The target is an AraC family transcriptional regulator from Bacillota. The site bound by this antibody Fv spans a loop bearing two phenylalanines, the strand after it, and a neighbouring strand and helix.

Target: MERVVSFYVDCRAPEEVAWNLMRSWVTQNITDYKARRYIGCAPKGHHPDGDEHHSNEDIGSHEYMAQMFIFEDEGKNDTFFNADICEAPVGLFLVGDVVMNEFNDDGTIDIGTSMQKAYGVMAECLKDMGDYEFELKERPYFEEHIFSNEWFNGKGDLAGFKLWLPIRKI

Starting Fv: VH: EVKLLESGPGLVQPSQTLSLTCTVSGFSSKRYIDSWVRQPPGKGLEWIAAILYNGKIFYNSALKSRLSINRDTSKSQVFLKMNSLQTEDTAIYFCTRLDFSDRLDYWGPGTMVTVSS VL: DIQMTQSPPSLSASLGDKVTITCQASQDIFVFLAWYQQKPGKAPRQLIRYADRLMLGTPSRFSGSGSGRDFSFSISNVASEDIASYYCLQALQLFTFGAGTKLEIK

Here is the predicted structure of the unmutated complex.
């Protein structure tokens, strides 16, 4: 079974908090942390095709979980209470790139619209496959974060973004 | 209702080993951290050791060489041993559990340990 | 290890006053700071977690703020039942309590 280090939080701006914890942990504990896969979700989550779009400007608290894939022998001597070593998300996922070419009026990337477009493309792909259906009521979707090298030094942003949609065989 | 209760020897002599037990009842969550915290008379709180639901263990670095924390999940008990006691180890010892599911923590009433010859 | 510097060590206040206690961490602890109340002869009680989130049952006259290294705890409209010692706790790496602040009512 694949394993992850997981940081779960339930606070204001939980995405920021969880990813800051992850960055601090991996730079202390993992030699090749820049080459690893990073995924996140809201465990009691939101549907990617709805109007559910999280930002650092959300008024209330919500749950978020940041995860990174690790080998079986990693994470033994860390000091972080919030780091949970557990089984990676189980089941099948359809994974698609989120094309980050939608922009807000101020020139920043419109992540919500970009994700909705990615969902639409992935839904058409699933229809063409024929043997599978989405499992979004039963399992959360995940966001895969591809971080720039600069992000690991506390600067910079995402270099890429993927959407993991849960699926099952019919 | 969640309850924690510490038990220990009360009076011990210097150089002996302290053994404490915390018994937890009424708790149903799967994700939690158990800790021991002590408080010398008239002084502040000092965290000593922790054990997580997944078995990960942490010790106060100044005390680490003298400490051992264990648990028996089937009996809902957490144990602390402290070797080579000195009079400075005289304190009230509390056990506490933090529930990650609802973010509540629970404390026992504490048990007094006096280290005196 | 992460050090926590709490001040002041003691406060004297009149009923209805606002009081403020501060804690400074030796390194970035993000929002992993809690505030505890301990009444004489009792176990400590967590009032605030994640720097500013009140625990269930904590009166709204208590508040917390801060992130990173600098944190504050305030009681507005101090009441007689607030006579206690107050502690901050960092919960990022291991646990470290501040030295405590004793609140007395004039």
């Amino acid at each position: 079974m694949e394993r992850v280090v997981s940081f779960y939080v339930d606070c204001r701006a939980p995405e920021e908090v969880a990813w800051n914890l992850m960055r601090s942990w991996v730079t202390q504990n993992i030699t090749d942390y820049k080459a690893r896969r990073y995924i996140g979700c809201a465990p009691k989550g939101h549907h990617p095709d709805g109007d559910e779009h999280h930002s650092n400007e959300d008024i209330g608290s919500h749950e978020y979980m940041a995860q990174m894939f690790i080998f079986e022998d990693e994470g033994k001597n860390d000091t972080f209470f919030n780091a949970d070593i557990c089984e990676a998300p189980v089941g099948l996922f359809l994974v698609g790139d989120v094309v980050m070419n939608e922009f807000n009026d101020d020139g920043t990337i419109d992540i919500g619209t970009s994700m909705q477009k990615a969902y639409g493309v992935m839904a058409e792909c699933l229809k063409d496959m024929g043997d599978y259906e989405f499992e979004l009521k039963e399992r959360p979707y995940f966001e895969e974060h591809i971080f720039s090298n600069e992000w690991f030094n506390g600067k910079g942003d995402l270099a890429g973004f993927k959407l993991w949609l849960p699926i099952r065989k019919i | 209702e969640v309850k924690l209760l510490e038990s220990g020897p009360g009076l011990v002599q210097p150089s002996q080993t302290l053994s404490l037990t915390c018994t937890v009842s009424g708790f149903s969550s799967k994700r939690y951290i158990d800790s021991w915290v002590r408080q010398p008379p008239g002084k502040g709180l000092e965290w000593i050791a922790a054990i997580l639901y997944n078995g990960k263990i942490f010790y106060n670095s100044a005390l680490k060489s003298r400490l051992s924390i264990n648990r028996d999940t089937s009996k809902s008990q957490v144990f602390l041993k402290m070797n080579s006691l000195q009079t400075e180890d005289t304190a009230i010892y509390f056990c506490t559990r933090l529930d990650f599911s609802d973010r509540l923590d629970y404390w026992g009433p504490g048990t007094m340990v006096t280290v005196s010859s | 290890d992460i050090q926590m510097t709490q001040s002041p060590p003691s406060l004297s206040a009149s009923l209805g006053d606002k009081v403020t206690i501060t804690c400074q961490a030796s390194q970035d602890i993000f929002v992993f700071l809690a505030w505890y109340q301990q009444k004489p002869g009792k176990a400590p009680r967590q009032l605030i977690r994640y720097a500013d989130r009140l625990m269930l049952g904590t009166p709204s006259r208590f508040s917390g703020s801060g992130s990173g290294r600098d944190f504050s705890f305030s009681i507005s409209n101090v009441a007689s039942e607030d006579i206690a010692s107050y502690y901050c706790l960092q919960a990022l790496q291991l646990f470290t309590f501040g030295a405590g602040t004793k609140l007395e009512i004039k």

The structures and binding outcomes are all predictions, with no experimental measurements behind them. Residues are numbered sequentially along each chain, not by an antibody scheme.

At the start, CDR-H2 and CDR-L3 gathered around target Phe80 and Phe81, with CDR-H2 also reaching the flanking Asp78 and Asp84. CDR-L1 lay against the target helix at Val17, Asn20 and Leu21, and CDR-L2 met Cys11 and Arg12. Each variant was built on the template, the best design so far.

Predicted binding with heavy-chain L52K improved. The CDR-H2 leucine had simply rested against target Phe81. In a shifted pose, the lysine hydrogen-bonded to the backbone of Phe81 and Ala83 and formed a salt bridge with Asp84. An amine probably suited this cluster of oxygens better than a hydrocarbon did, and the variant became the template.

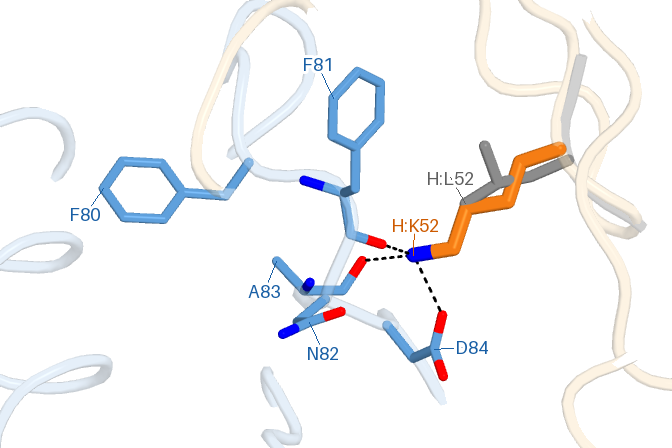
Heavy-chain L52K beside target Phe81, Ala83 and Asp84, with the old side chain gray, the new one orange and target residues blue. Here and below, any dashes link polar atoms that lie close in one sampled model; some don't hold up in repeat predictions, and the text doesn't count them.

Light-chain L94P probably left the Fv binding less tightly, according to the model. The CDR-L3 leucine had packed against target Thr79, which proline only grazed. That loss, or proline's constraint on the loop, may have outweighed new contacts elsewhere with target Phe81 and Asp10. Leucine stayed.

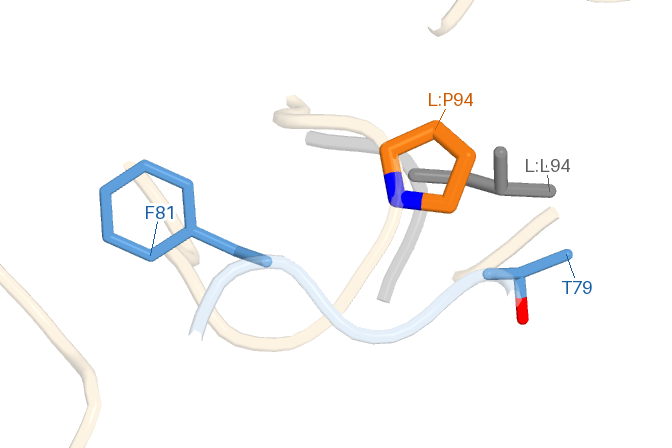
Light-chain L94P with target Thr79 and Phe81.

The variant with heavy-chain K52R/Y53W was predicted to underperform the template. Arginine kept the lysine's backbone hydrogen bonds and salt bridge, but tryptophan lost the tyrosine's hydrogen bond to target Asp84, and polar contacts with target Asp10 disappeared elsewhere. Either replacement could have been responsible, and neither was kept.

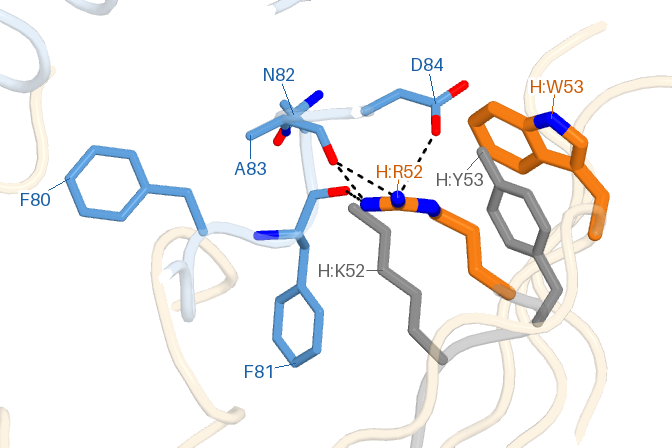
Heavy-chain K52R/Y53W along target Phe80 to Asp84.

Computed binding improved with heavy-chain K30T and light-chain F30Q/R53E/Q93K. In CDR-L2, Glu53 exchanged the arginine's salt bridge with target Asp10 for one with Arg12. In CDR-L1, Gln30 gave up some helix packing for a hydrogen bond to the target Asn20 backbone. In CDR-L3, Lys93 stayed against target Phe80 but bonded to Gln28 instead of Thr79. Heavy-chain position 30 had no lasting contact either way. The new polar pairings plausibly helped, though none was tested alone, and all four replacements entered the template.

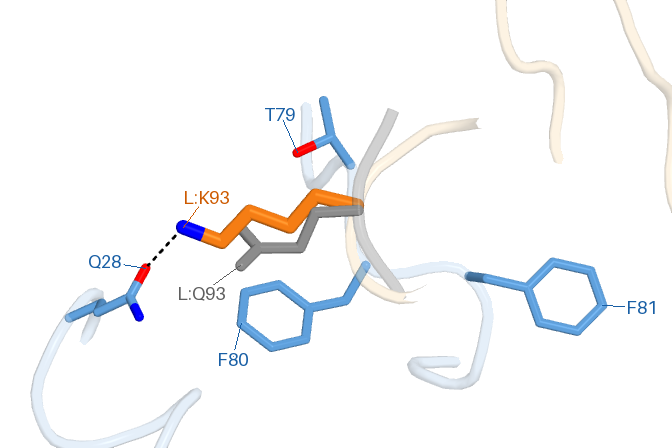
Light-chain Q93K among target Gln28, Thr79 and Phe80.

Light-chain V31D/Y50W was expected to leave the Fv binding far less tightly. The CDR-L1 valine had covered target Val17, and aspartate abandoned that contact. The CDR-L2 tryptophan kept target Cys11 and reached Val17 too. A charge beside a hydrophobic patch, or the larger ring, may have been costly, so the template stood.

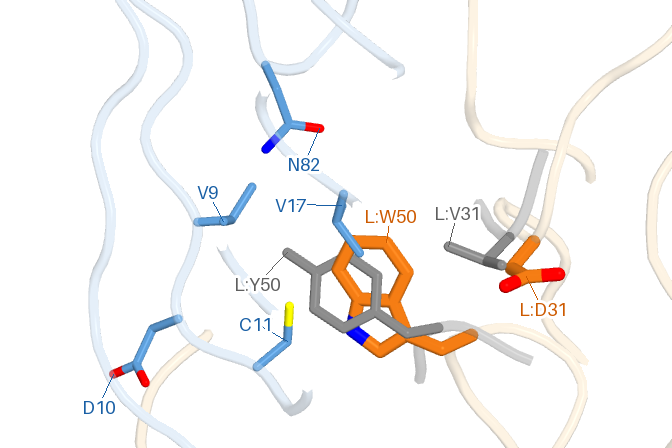
Light-chain V31D/Y50W near target Cys11 and Val17.

The variant with heavy-chain K52Y and light-chain R49M fell far below the template in predicted binding and was dropped. Tyrosine lay against target Phe81 and hydrogen-bonded to Asn82, but lacked the lysine's Asp84 salt bridge and Phe81 backbone bond. In the framework, methionine lost the arginine's bond to the target Asp10 backbone. The missing salt bridge was a plausible cause, though not an isolated one.

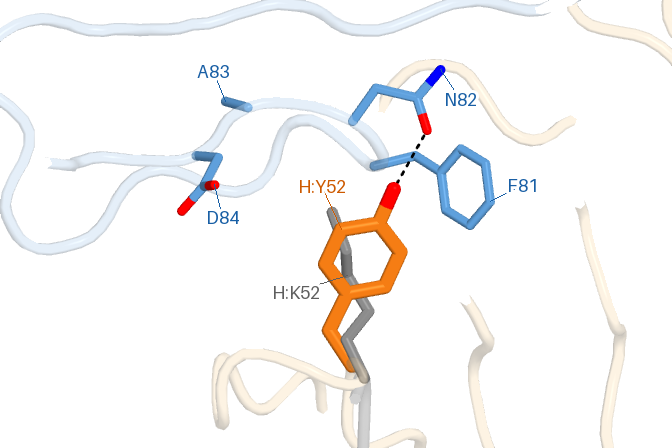
Heavy-chain K52Y beside target Phe81, Asn82 and Asp84.

Modelled binding worsened sharply with heavy-chain I33M/K52Y and light-chain D52E/E53Y. The pose shifted, and heavy-chain Met33 only brushed target Phe81, where isoleucine had packed. Heavy-chain Tyr52 found backbone hydrogen bonds but again gave up the Asp84 salt bridge, while both light-chain positions lost theirs with target Arg12. New contacts, including a bridge from heavy-chain Arg31 to Asp84, apparently could not compensate. Nothing was retained.

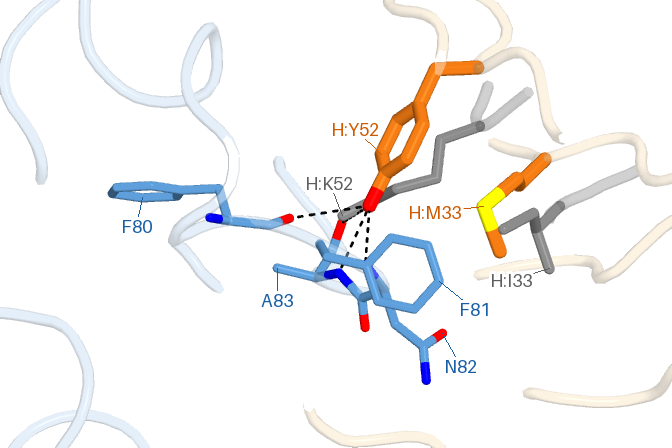
Heavy-chain I33M/K52Y near target Phe80 to Ala83, with the old binder laid onto the new pose.

Light-chain F95M left the Fv binding about as tightly in the prediction. Methionine packed against target Phe81 as the CDR-L3 phenylalanine had, suggesting that this contact needed hydrophobic reach more than an aromatic ring. The template kept phenylalanine.

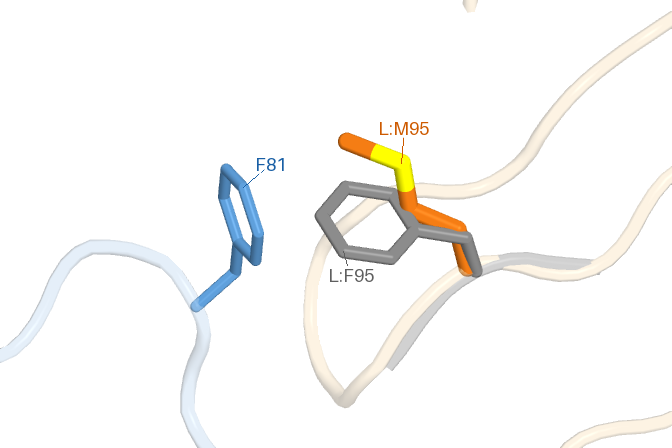
Light-chain F95M against target Phe81.

The variant with light-chain F32Y/A91L/K93R/L94E roughly matched the template's computed binding. Tyr32 preserved the packing on target Val17 and Leu21, and position 91 remained marginal. Arg93 added a hydrogen bond to target Thr79, while Glu94 lost the leucine's contacts with that residue. Gain and loss may have cancelled, and the set was not adopted.

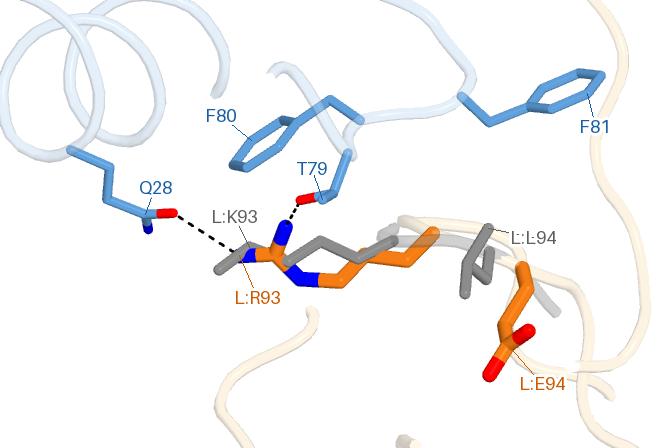
Light-chain K93R/L94E with target Gln28, Thr79 and Phe80.

Predicted binding with heavy-chain N54E/F58G/F100W and light-chain F95L worsened greatly. All three phenylalanines had packed around target Phe81, and their replacements made little or no contact with it. Heavy-chain Glu54 also put a negative charge near target Asp84, where asparagine had made a hydrogen bond. Lost packing and repulsion could both have contributed, and the variant was discarded.

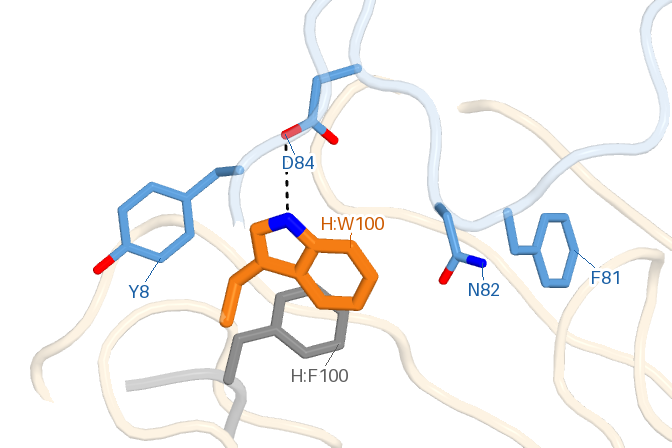
Heavy-chain F100W near target Tyr8, Phe81 and Asn82, with the old binder laid onto the new pose.

Heavy-chain K52W with light-chain E53W was expected to leave binding far weaker. The old side chains had formed salt bridges with target Asp84 and Arg12, respectively, which tryptophan cannot do. The complex could not be modelled reliably, so there were no new contacts to interpret, and the template was unchanged.

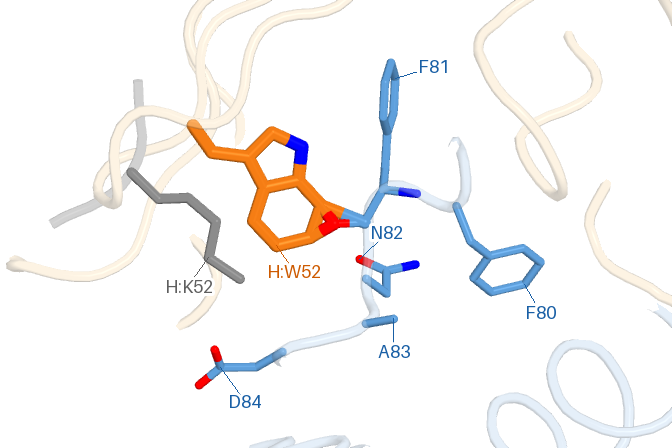
Heavy-chain K52W with target Phe80 to Asp84.

The variant with heavy-chain F100L and light-chain R49L was predicted to outbind the template, and succeeded it. The CDR-H3 phenylalanine had touched target Phe81 and the framework arginine had bonded to the Asp10 backbone, yet neither leucine made a persistent contact. Heavy-chain Arg103 picked up a bond to that backbone, but the contacts did not really explain the gain. Light-chain Arg49 now looked dispensable, pointing to heavy-chain K52Y as the likelier problem in its earlier pairing with R49M.

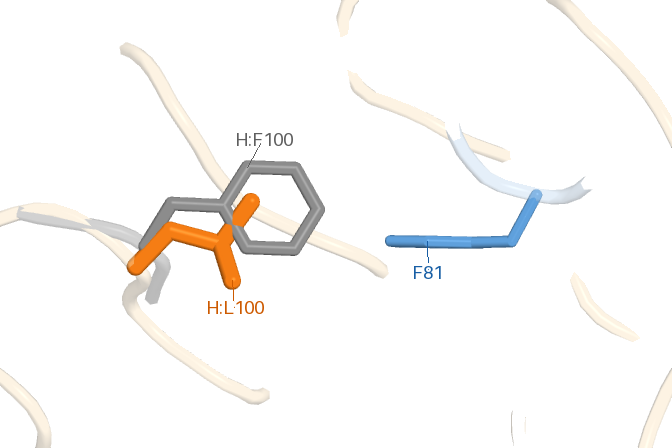
Heavy-chain F100L near target Phe81.

Computed binding with light-chain Q30V worsened. Valine still lay against target Asn20 but could not reproduce the glutamine's hydrogen bond to its backbone. Since this replacement came alone, it suggested that the bond was useful, and glutamine remained.

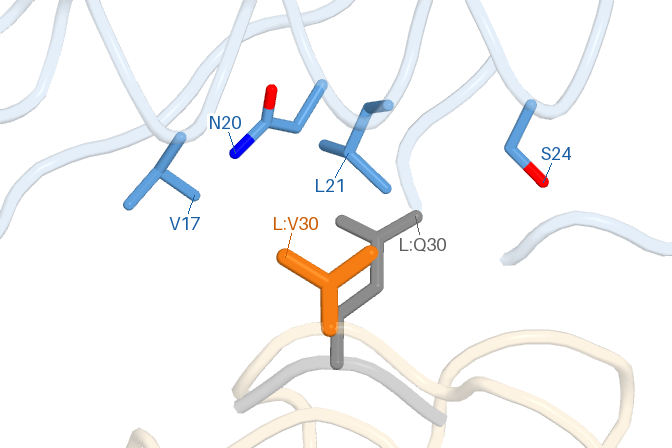
Light-chain Q30V beside target Asn20, Leu21 and Ser24.

In the model, heavy-chain R31Y/K56F left the Fv binding much less tightly. Tyr31 in CDR-H1 lost the arginine's hydrogen bond and packing with target Tyr8. Phe56 in CDR-H2 settled against target Asp84 and Ile85, forfeiting the lysine's Asp78 salt bridge and backbone bonds to Phe80 and Ala83. Packing seemed a poor substitute for those polar contacts, and both replacements were set aside.

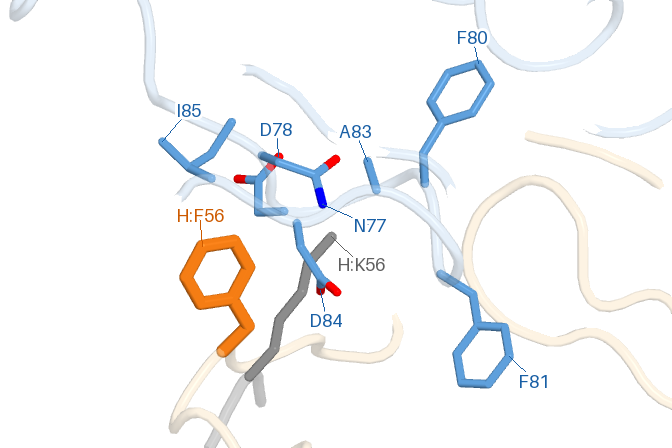
Heavy-chain K56F among target Asp78, Phe80, Ala83, Asp84 and Ile85.

The variant with light-chain A91F/K93S about equalled the template in predicted binding. Phe91 packed against target Phe81, which alanine had hardly reached. Ser93 kept contact with target Phe80 and bonded to Thr79 in place of Gln28. With no clear net benefit, neither was carried forward.

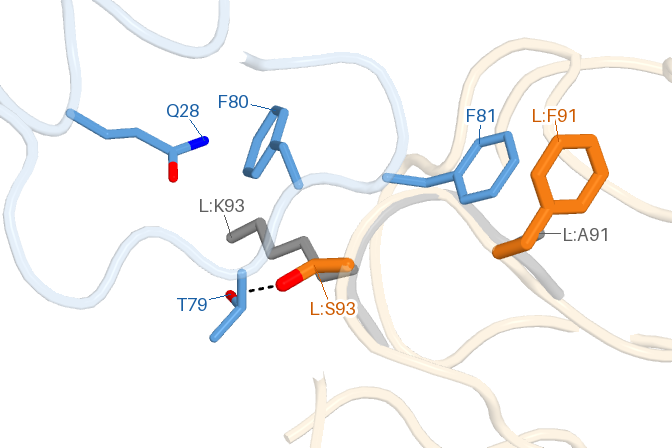
Light-chain A91F/K93S with target Gln28, Thr79, Phe80 and Phe81.

The best design overall carried heavy-chain K30T/L52K/F100L and light-chain F30Q/R49L/R53E/Q93K. Its interface was modelled with confidence, and its predicted binding was far better than that of the starting Fv.

Final Fv: VH: EVKLLESGPGLVQPSQTLSLTCTVSGFSSTRYIDSWVRQPPGKGLEWIAAIKYNGKIFYNSALKSRLSINRDTSKSQVFLKMNSLQTEDTAIYFCTRLDLSDRLDYWGPGTMVTVSS VL: DIQMTQSPPSLSASLGDKVTITCQASQDIQVFLAWYQQKPGKAPRQLILYADELMLGTPSRFSGSGSGRDFSFSISNVASEDIASYYCLQALKLFTFGAGTKLEIK

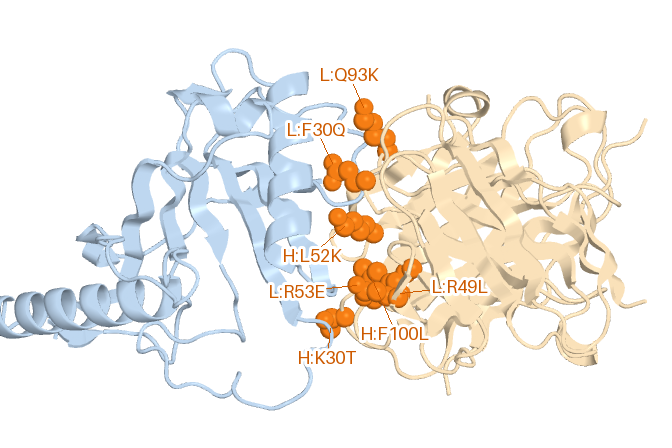
The final complex, with the target pale blue, the binder pale orange and side chains that differ from the start as orange spheres.

The predictions favored a hydrophobic surround for target Phe80 and Phe81, supplied by heavy-chain Ile33 and Phe58 and light-chain Leu92 and Phe95, with methionine tolerated at the last. Beside it, they favored lysines at heavy-chain 52 and 56, pairing with target Asp84 and Asp78 and the nearby backbone, and a neutral hydrogen-bonding residue at heavy-chain 54. Of those three, only Lys52 was supported by a lone replacement.

On the light chain, the preferred arrangement had glutamine at 30 for the target Asn20 backbone, hydrophobic or aromatic residues at 31 and 32 over the helix, acids at 52 and 53 by target Arg12, and leucine rather than proline at 94. Positions 91 and 93 appeared permissive. The changes to avoid, judged mostly from combined replacements, were aromatics in place of the salt-bridging residues, negative charge beside target Asp84 or Val17, and stripping several packing partners from Phe81 at once.